# Design review: a nanobody against a Bacteroidota protein phosphatase

Target phosphatase sequence: MEIQLPVNCNEIGNRDSNEDTIYPAIPTKDTRLFMVCDGVGGQAKGELASRLVCNEMASFINDNPPRGVHTYWFEALEFVENKFREHLKNFPESKGMASTLSLLYIGGHAGKVQVAWLGDSRIYHIRDGEILYRTKDHSVVEAMLDMGEITQQEAKHHPKRHIITRAINGLNPSKPDVKTIENLQENDFFMLCSDGVLENMDEEKIGNWFKKEIPVEKISAMIKAEANGNTKDNYSFYLIKIDKI

Starting nanobody sequence: EVQLLESGGGLVQAGDSLRLSCAASGRPIILYIIGWFRQAPGKEREFVAAIDGLTGSTYYADSVKGRFTISRDNAKNTVYLQMNSLKPEDTAIYYCAAYKGVNVSEGPPPSLYRYWGQGTQVTVSS

Folding the sequences together gives this model.
Amino acid sequence: MEIQLPVNCNEIGNRDSNEDTIYPAIPTKDTRLFMVCDGVGGQAKGELASRLVCNEMASFINDNPPRGVHTYWFEALEFVENKFREHLKNFPESKGMASTLSLLYIGGHAGKVQVAWLGDSRIYHIRDGEILYRTKDHSVVEAMLDMGEITQQEAKHHPKRHIITRAINGLNPSKPDVKTIENLQENDFFMLCSDGVLENMDEEKIGNWFKKEIPVEKISAMIKAEANGNTKDNYSFYLIKIDKI
Amino acid sequence: EVQLLESGGGLVQAGDSLRLSCAASGRPIILYIIGWFRQAPGKEREFVAAIDGLTGSTYYADSVKGRFTISRDNAKNTVYLQMNSLKPEDTAIYYCAAYKGVNVSEGPPPSLYRYWGQGTQVTVSS
Repeated sequence: MEIQLPVNCNEIGNRDSNEDTIYPAIPTKDTRLFMVCDGVGGQAKGELASRLVCNEMASFINDNPPRGVHTYWFEALEFVENKFREHLKNFPESKGMASTLSLLYIGGHAGKVQVAWLGDSRIYHIRDGEILYRTKDHSVVEAMLDMGEITQQEAKHHPKRHIITRAINGLNPSKPDVKTIENLQENDFFMLCSDGVLENMDEEKIGNWFKKEIPVEKISAMIKAEANGNTKDNYSFYLIKIDKI
Repeated sequence: EVQLLESGGGLVQAGDSLRLSCAASGRPIILYIIGWFRQAPGKEREFVAAIDGLTGSTYYADSVKGRFTISRDNAKNTVYLQMNSLKPEDTAIYYCAAYKGVNVSEGPPPSLYRYWGQGTQVTVSS
């Protein structure tokens, strides 16, 4: 499977610090691992947390090439959680640091895509303006939606809309959610993003911008133009387009 | 955001040693990969060495491997470049720079470093 040159963005927005981390900083057409992580904790804790997740996940994958099974990602996350515990042992002042994970891996036989996530950073699979798959947030409002306690309209402005229910924090080991995406087509897009991107992105914009003929560079420019001066949070994304199956 | 101040440059003879310091302020170096770069007159800025403030991982250009050692002191918020067996071709302005991100293999290229010091002159006479 061949991809176009991926593009990314990692901007501070209207915040005092950028607690998002992306991996890799400079992609190639041969890049097969992508991450967007949103750190939380304040006082440099979020910056350190998201950086530690990306660094240790990339290090694990470099030393232990991905197998095609979902349990591989459970092992990878366990390794990263152990690295958090070691850091907290040596630097107790980092207590309270946490990070989301959104991860996309292109590999294995048959050109499969695996996604793994924990928290409310999202991964989209888009085909010619239509969202075929979107990761489900680990958030309070998502849980309320699932139980029928609120509507989607109520969730958009809910007082607890920013509260995540799962994160990497070095406490008890947790499993990421994992999905294998099959039935890929030429011109399919993937987007990994932190929640800051979603302040100015909706399904109408996705439908208008993510057309099969549009290169990722142009979509990136449109997202940045919408976010510039208008986004309160850090905003980060990765855009990937399939060139050949 | 982070501010960087180099010191320790000077005039030395070939074969001598020199230690450069990069003192950081405003932000802790644990958040960054700190790199040293150098630029001779009329030449492009080139990578010398880098250290990850978080992990302590180090990276060196081939031209300085075995002669230069980069180290950090997180408590003093300072990165050091120990330069041994200096040659006239090491003559340059040396800059420290900071990059907030992840790098797993080779040191980050100059385009990723957002914060730069003012530089310190190193002159090696034959």

The site centred on the target's helical stretch from E47 to N62, bordered by N18, T21, Y23, A25, I26, A44, H87 and F91. All three binder CDRs reached it. Numbering is sequential along each chain and follows no antibody scheme. All structures and binding effects here were computed, not measured.

Each mutant was compared with its parent, the best design up to that point.

## 1. I33->S

Binder I33, in CDR1, grazed target R51. In the I33->S mutant, the predicted hold on the target was far weaker. No reliable pose emerged. So slight a contact hardly explains the loss, but isoleucine may have supported the loop's shape.

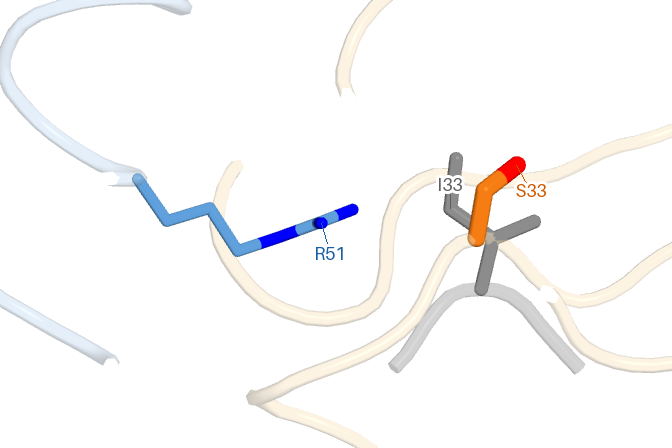
Binder I33->S near target R51, with the old side chain gray, the new one orange and target residues blue. Only one of the repeated predictions is pictured each time, with dashes for its possible hydrogen bonds; the text counts only contacts that most of the models share.

## 2. K100->G and N103->S

In CDR3, binder K100 formed a salt bridge with target E47, and binder N103 brushed target N55. The pair greatly destabilized the modelled complex, leaving no dependable pose. Losing the charge pair was a plausible cause, although neither substitution was tested alone.

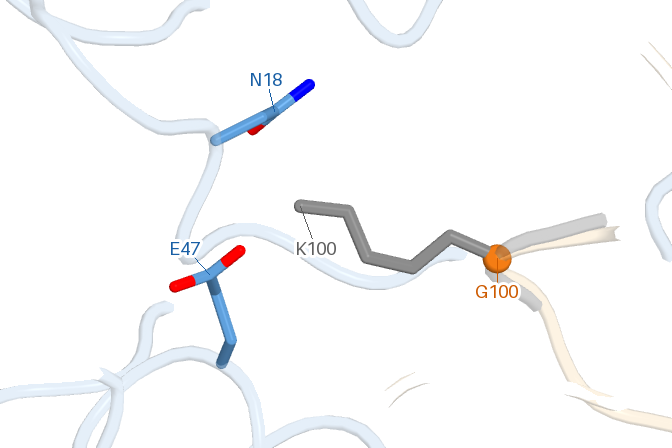
Binder K100->G with target N18 and E47.

## 3. Y32->F and G101->Y

Binder Y32, in CDR1, lightly touched target R51, to which binder G101, in CDR3, made a backbone hydrogen bond. The combination was predicted to be highly unfavorable, and the binder could not be placed confidently. Tyrosine may have crowded the space around glycine, though the lost hydroxyl at position 32 could also have mattered.

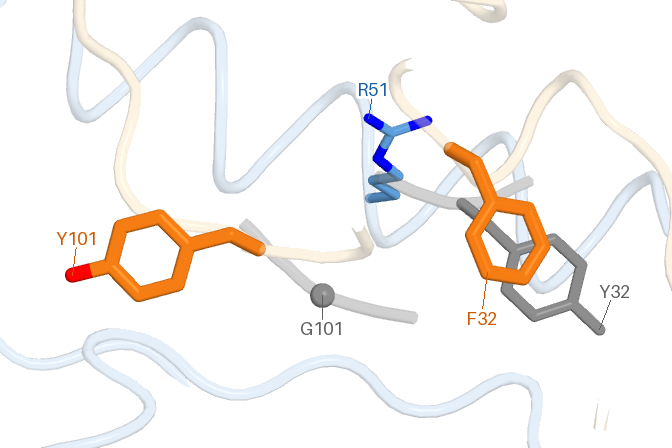
Binder G101->Y and Y32->F with target R51.

## 4. Y99->L

Binder Y99, in CDR3, made marginal contact with target A25. With Y99->L, predicted binding got much worse, and the pose became uncertain. The contacts did not explain this; perhaps the aromatic ring had braced CDR3.

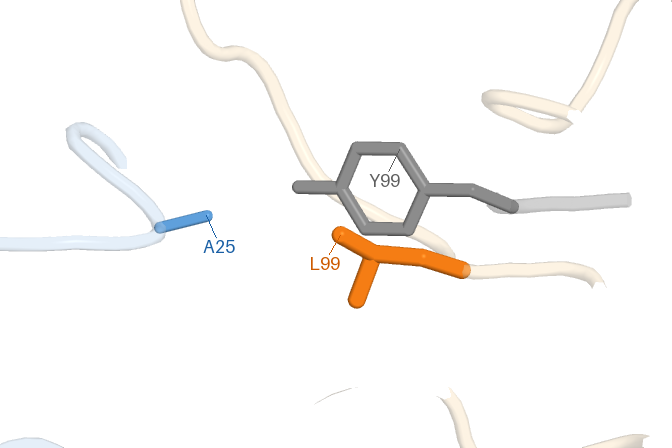
Binder Y99->L with target A25.

## 5. T55->V and N103->S

Binder T55, in CDR2, and N103, in CDR3, both skimmed target N55. Introducing the two substitutions improved predicted binding, and this mutant became the parent.

Binder V55 now packed against target N55, while binder S103 remained peripheral. Binder V104 also gained packing on target A58. Valine replaces threonine's hydroxyl with a methyl group and may have fitted the helix surface better, but the gain could not be assigned to either substitution alone.

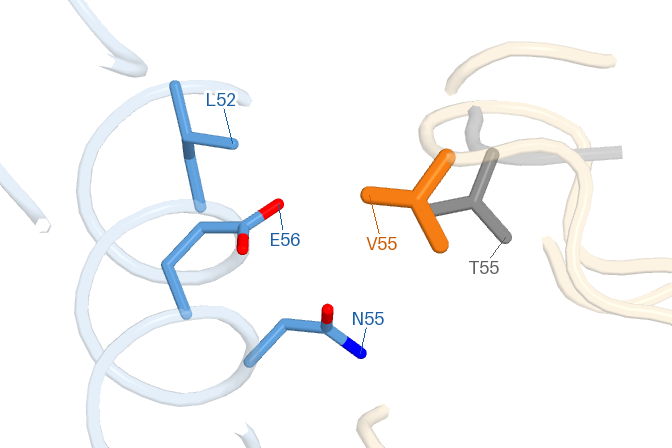
Binder T55->V with target L52, N55 and E56.

## 6. L54->Y

Binder L54, in CDR2, rested against target R51 and L52. In the L54->Y mutant, the computed hold on the target was much weaker.

Tyrosine packed against target L48, L52 and H87 and hydrogen-bonded to H87. However, binder I30 lost its packing on target L48, as did binder V55 on target N55. The larger ring probably displaced its neighbours, costing more than the hydrogen bond returned.

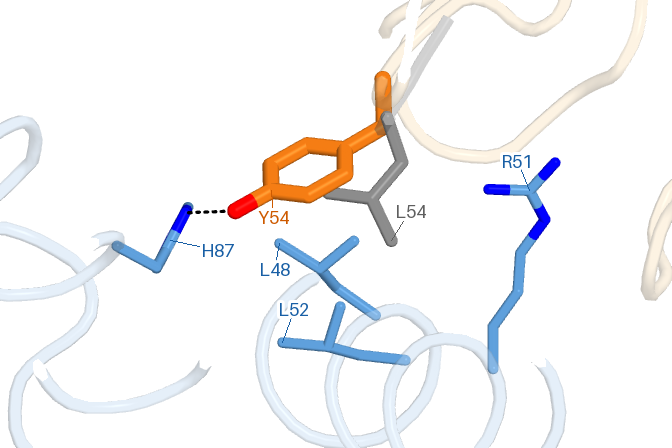
Binder L54->Y with target L48, R51, L52 and H87.

## 7. L31->E and V55->I

Binder L31, in CDR1, lay against target A44, E47 and L48, and binder V55 against target N55. Together the substitutions severely destabilized the predicted complex, and no convincing pose remained. Glutamate would put a negative charge on a partly nonpolar patch beside target E47, a likely penalty, though the bulkier isoleucine may have contributed.

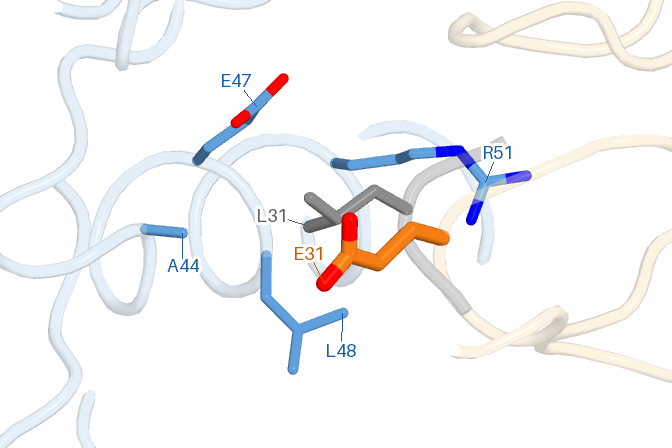
Binder L31->E with target A44, E47, L48 and R51.

## 8. L54->V and G101->P

Binder L54 packed against target R51 and L52, while the backbone of binder G101 hydrogen-bonded to that same arginine. This pair was strongly unfavorable in the prediction and gave no trustworthy pose. Proline restricts the backbone and could have disrupted the hydrogen bond, while valine has less reach than leucine. Their effects were not separated.

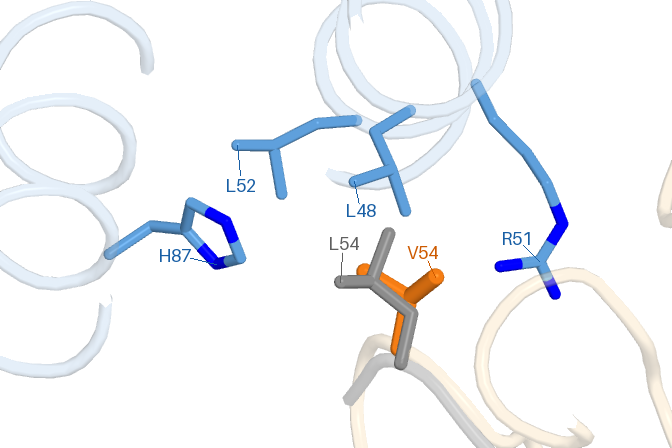
Binder L54->V, overlaid on the parent's pose, with target L48, R51, L52 and H87.

## 9. I33->L and L112->N

Binder I33 just reached target R51, and binder L112, in CDR3, covered target A25 and I26. With these substitutions, modelled binding got far worse, and the binder's placement was unresolved. Polar asparagine probably suited those nonpolar residues poorly, although altered branching at position 33 may also have hurt.

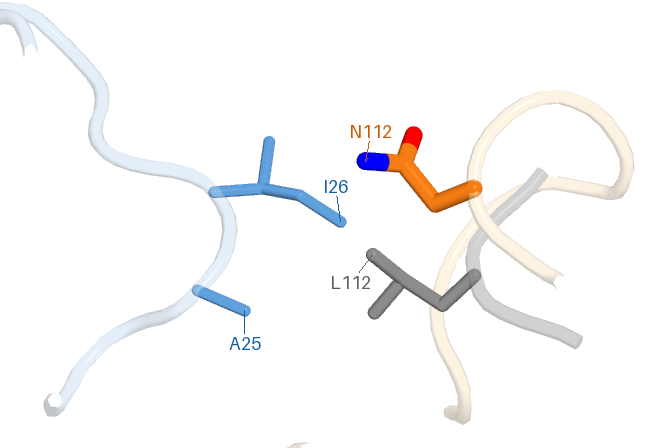
Binder L112->N with target A25 and I26.

## 10. K100->Y and V102->L

Binder K100 packed against target E47, formed a salt bridge with it and hydrogen-bonded to the backbone of target N18. Binder V102 sat against target Y23, C54 and N55. Introducing both substitutions sharply weakened predicted binding, with no reliable pose. Tyrosine cannot replace lysine's charge, and leucine may have overfilled valine's space; either could account for the loss.

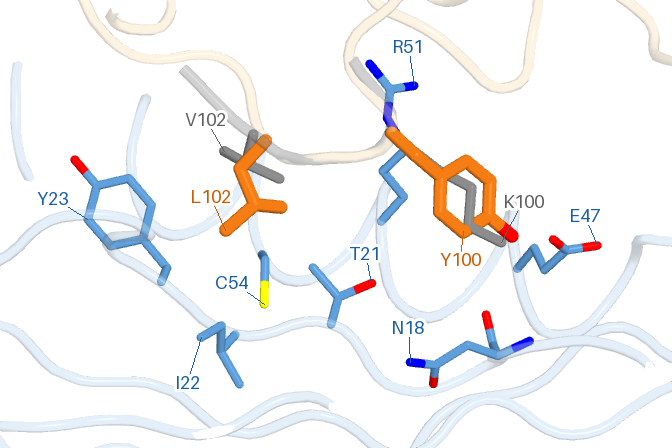
Binder V102->L and K100->Y, overlaid on the parent's pose, with target N18, T21, I22, Y23, E47, R51 and C54.

## 11. P110->R

Binder P110, in CDR3, had no consistent contact with the target. In the P110->R mutant, the predicted hold was stronger, and the substitution joined T55->V and N103->S in the parent.

Arginine made no lasting contact either, so the interface offered no direct explanation. A change in loop flexibility or overall charge may have helped.

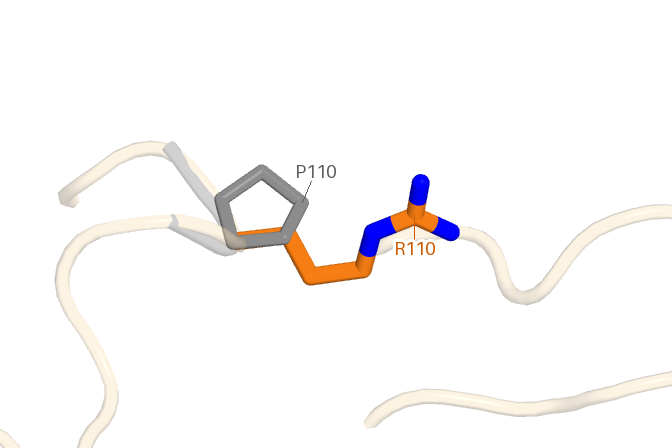
Binder P110->R, with no target residue close enough to be drawn.

## 12. L54->D

In this parent, binder L54 packed against target L48, R51 and L52. L54->D greatly destabilized the computed complex.

Aspartate only grazed those residues and target H87, and a new backbone hydrogen bond from binder L31 to target R51 did not compensate. Despite the nearby arginine, the position seemed to need nonpolar packing. Taken with the tyrosine mutant, this suggested that both leucine's size and its hydrophobicity mattered.

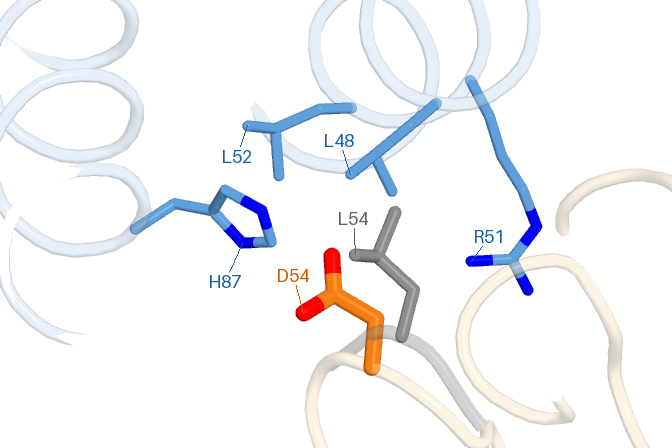
Binder L54->D with target L48, R51, L52 and H87.

## 13. L112->I

Binder L112 lay across target A25 and I26. L112->I was predicted to be unfavorable, though less so than the earlier losses.

Isoleucine kept the packing on target I26 but lost A25. Binder L31 gained a backbone hydrogen bond to target R51, and binder P109 gained packing on target I26, without making up the difference. Branching closer to the backbone probably made isoleucine a poorer shape for spanning the patch.

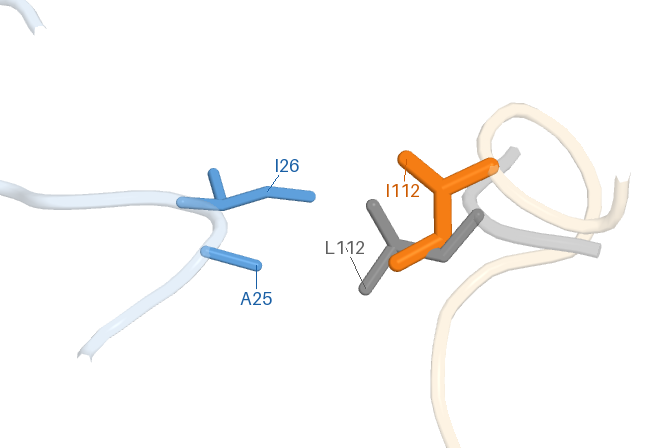
Binder L112->I with target A25 and I26.

## 14. D52->A

Binder D52, in CDR2, formed a salt bridge with target R51. With D52->A, predicted binding got far worse, and no credible pose was found. Alanine removes the carboxylate, so this single substitution pointed to the charge pair as an anchor of the interface.

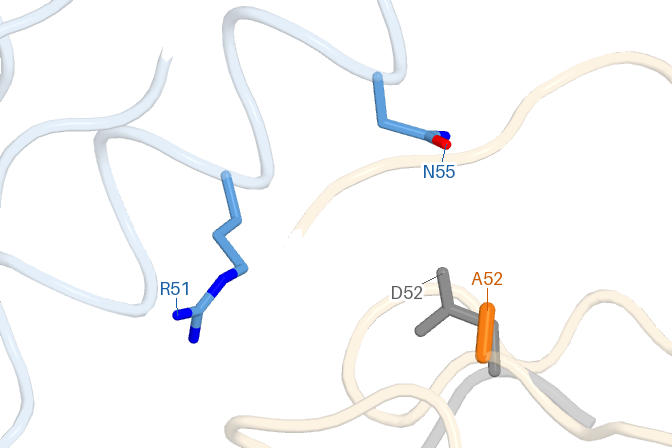
Binder D52->A with target R51 and N55.

## 15. L31->M and I33->P

Binder L31 contacted target A44, E47 and L48, while binder I33 brushed target R51. Introducing the pair greatly weakened modelled binding and left the pose undetermined. Proline may have distorted the end of CDR1, and flexible methionine may have packed less snugly than leucine, but neither effect was isolated.

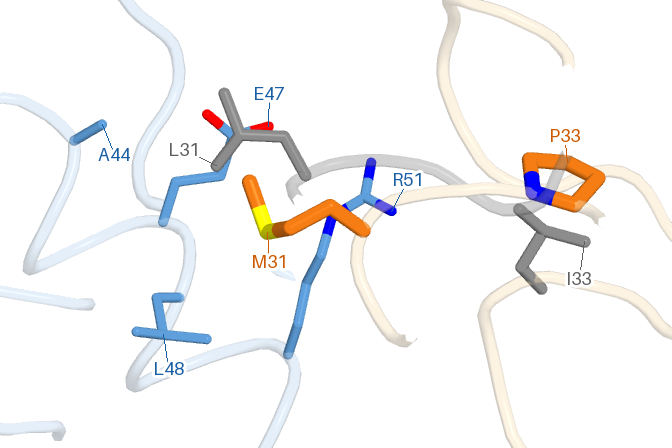
Binder L31->M and I33->P with target A44, E47, L48 and R51.

## 16. L31->V and L112->A

Binder L31 covered target A44, E47 and L48, and binder L112 covered target A25 and I26. Shortening both severely destabilized the predicted complex, and no dependable pose remained. The smaller side chains probably left both patches underpacked, though each one's share of the loss was unknown.

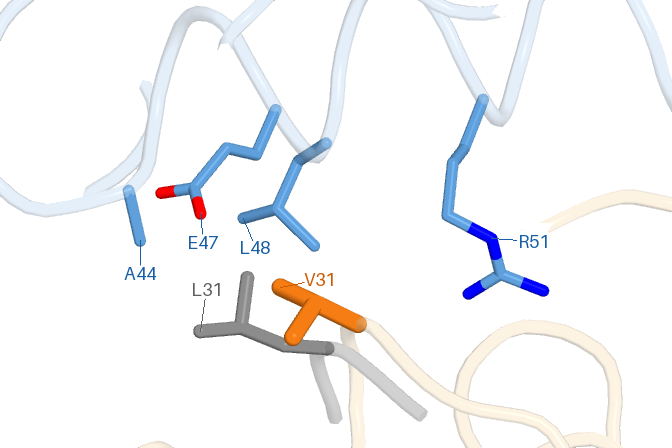
Binder L31->V with target A44, E47, L48 and R51.

## The resulting design and what the target favors

Mutant 11, carrying T55->V, N103->S and P110->R, was the best overall. It was predicted to bind far better than the starting nanobody, with moderate confidence in the modelled interface.

Final nanobody sequence: EVQLLESGGGLVQAGDSLRLSCAASGRPIILYIIGWFRQAPGKEREFVAAIDGLVGSTYYADSVKGRFTISRDNAKNTVYLQMNSLKPEDTAIYYCAAYKGVSVSEGPPRSLYRYWGQGTQVTVSS

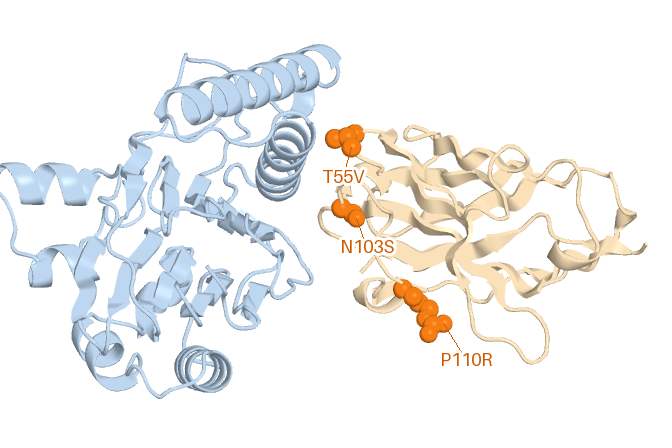
The whole final complex, with the target pale blue, the binder pale orange and side chains that differ from the start as orange spheres.

The predictions favor a binder that complements the two charges at target E47 and R51. For R51, that means aspartate at binder position 52, supported by backbone hydrogen bonds from binder I30 and G101. For E47, it means positive partners at binder K100 and R27, although K100 was changed only in pairs and R27 was never varied.

Around those charges, the predictions favor closely fitted aliphatic side chains. The clearest cases were binder L54 on target L48, R51 and L52, and binder L112 on target A25 and I26. Binder L31, V55 and V102 also packed along the site, but their support came only from paired substitutions. Binder I33, Y99 and R110 were favored despite little or no target contact.

The predictions argue against removing the salt bridges, putting polar or acidic residues on the nonpolar patches, changing the size or branching of the interface leucines, or replacing binder G101 with a bulky or rigid residue.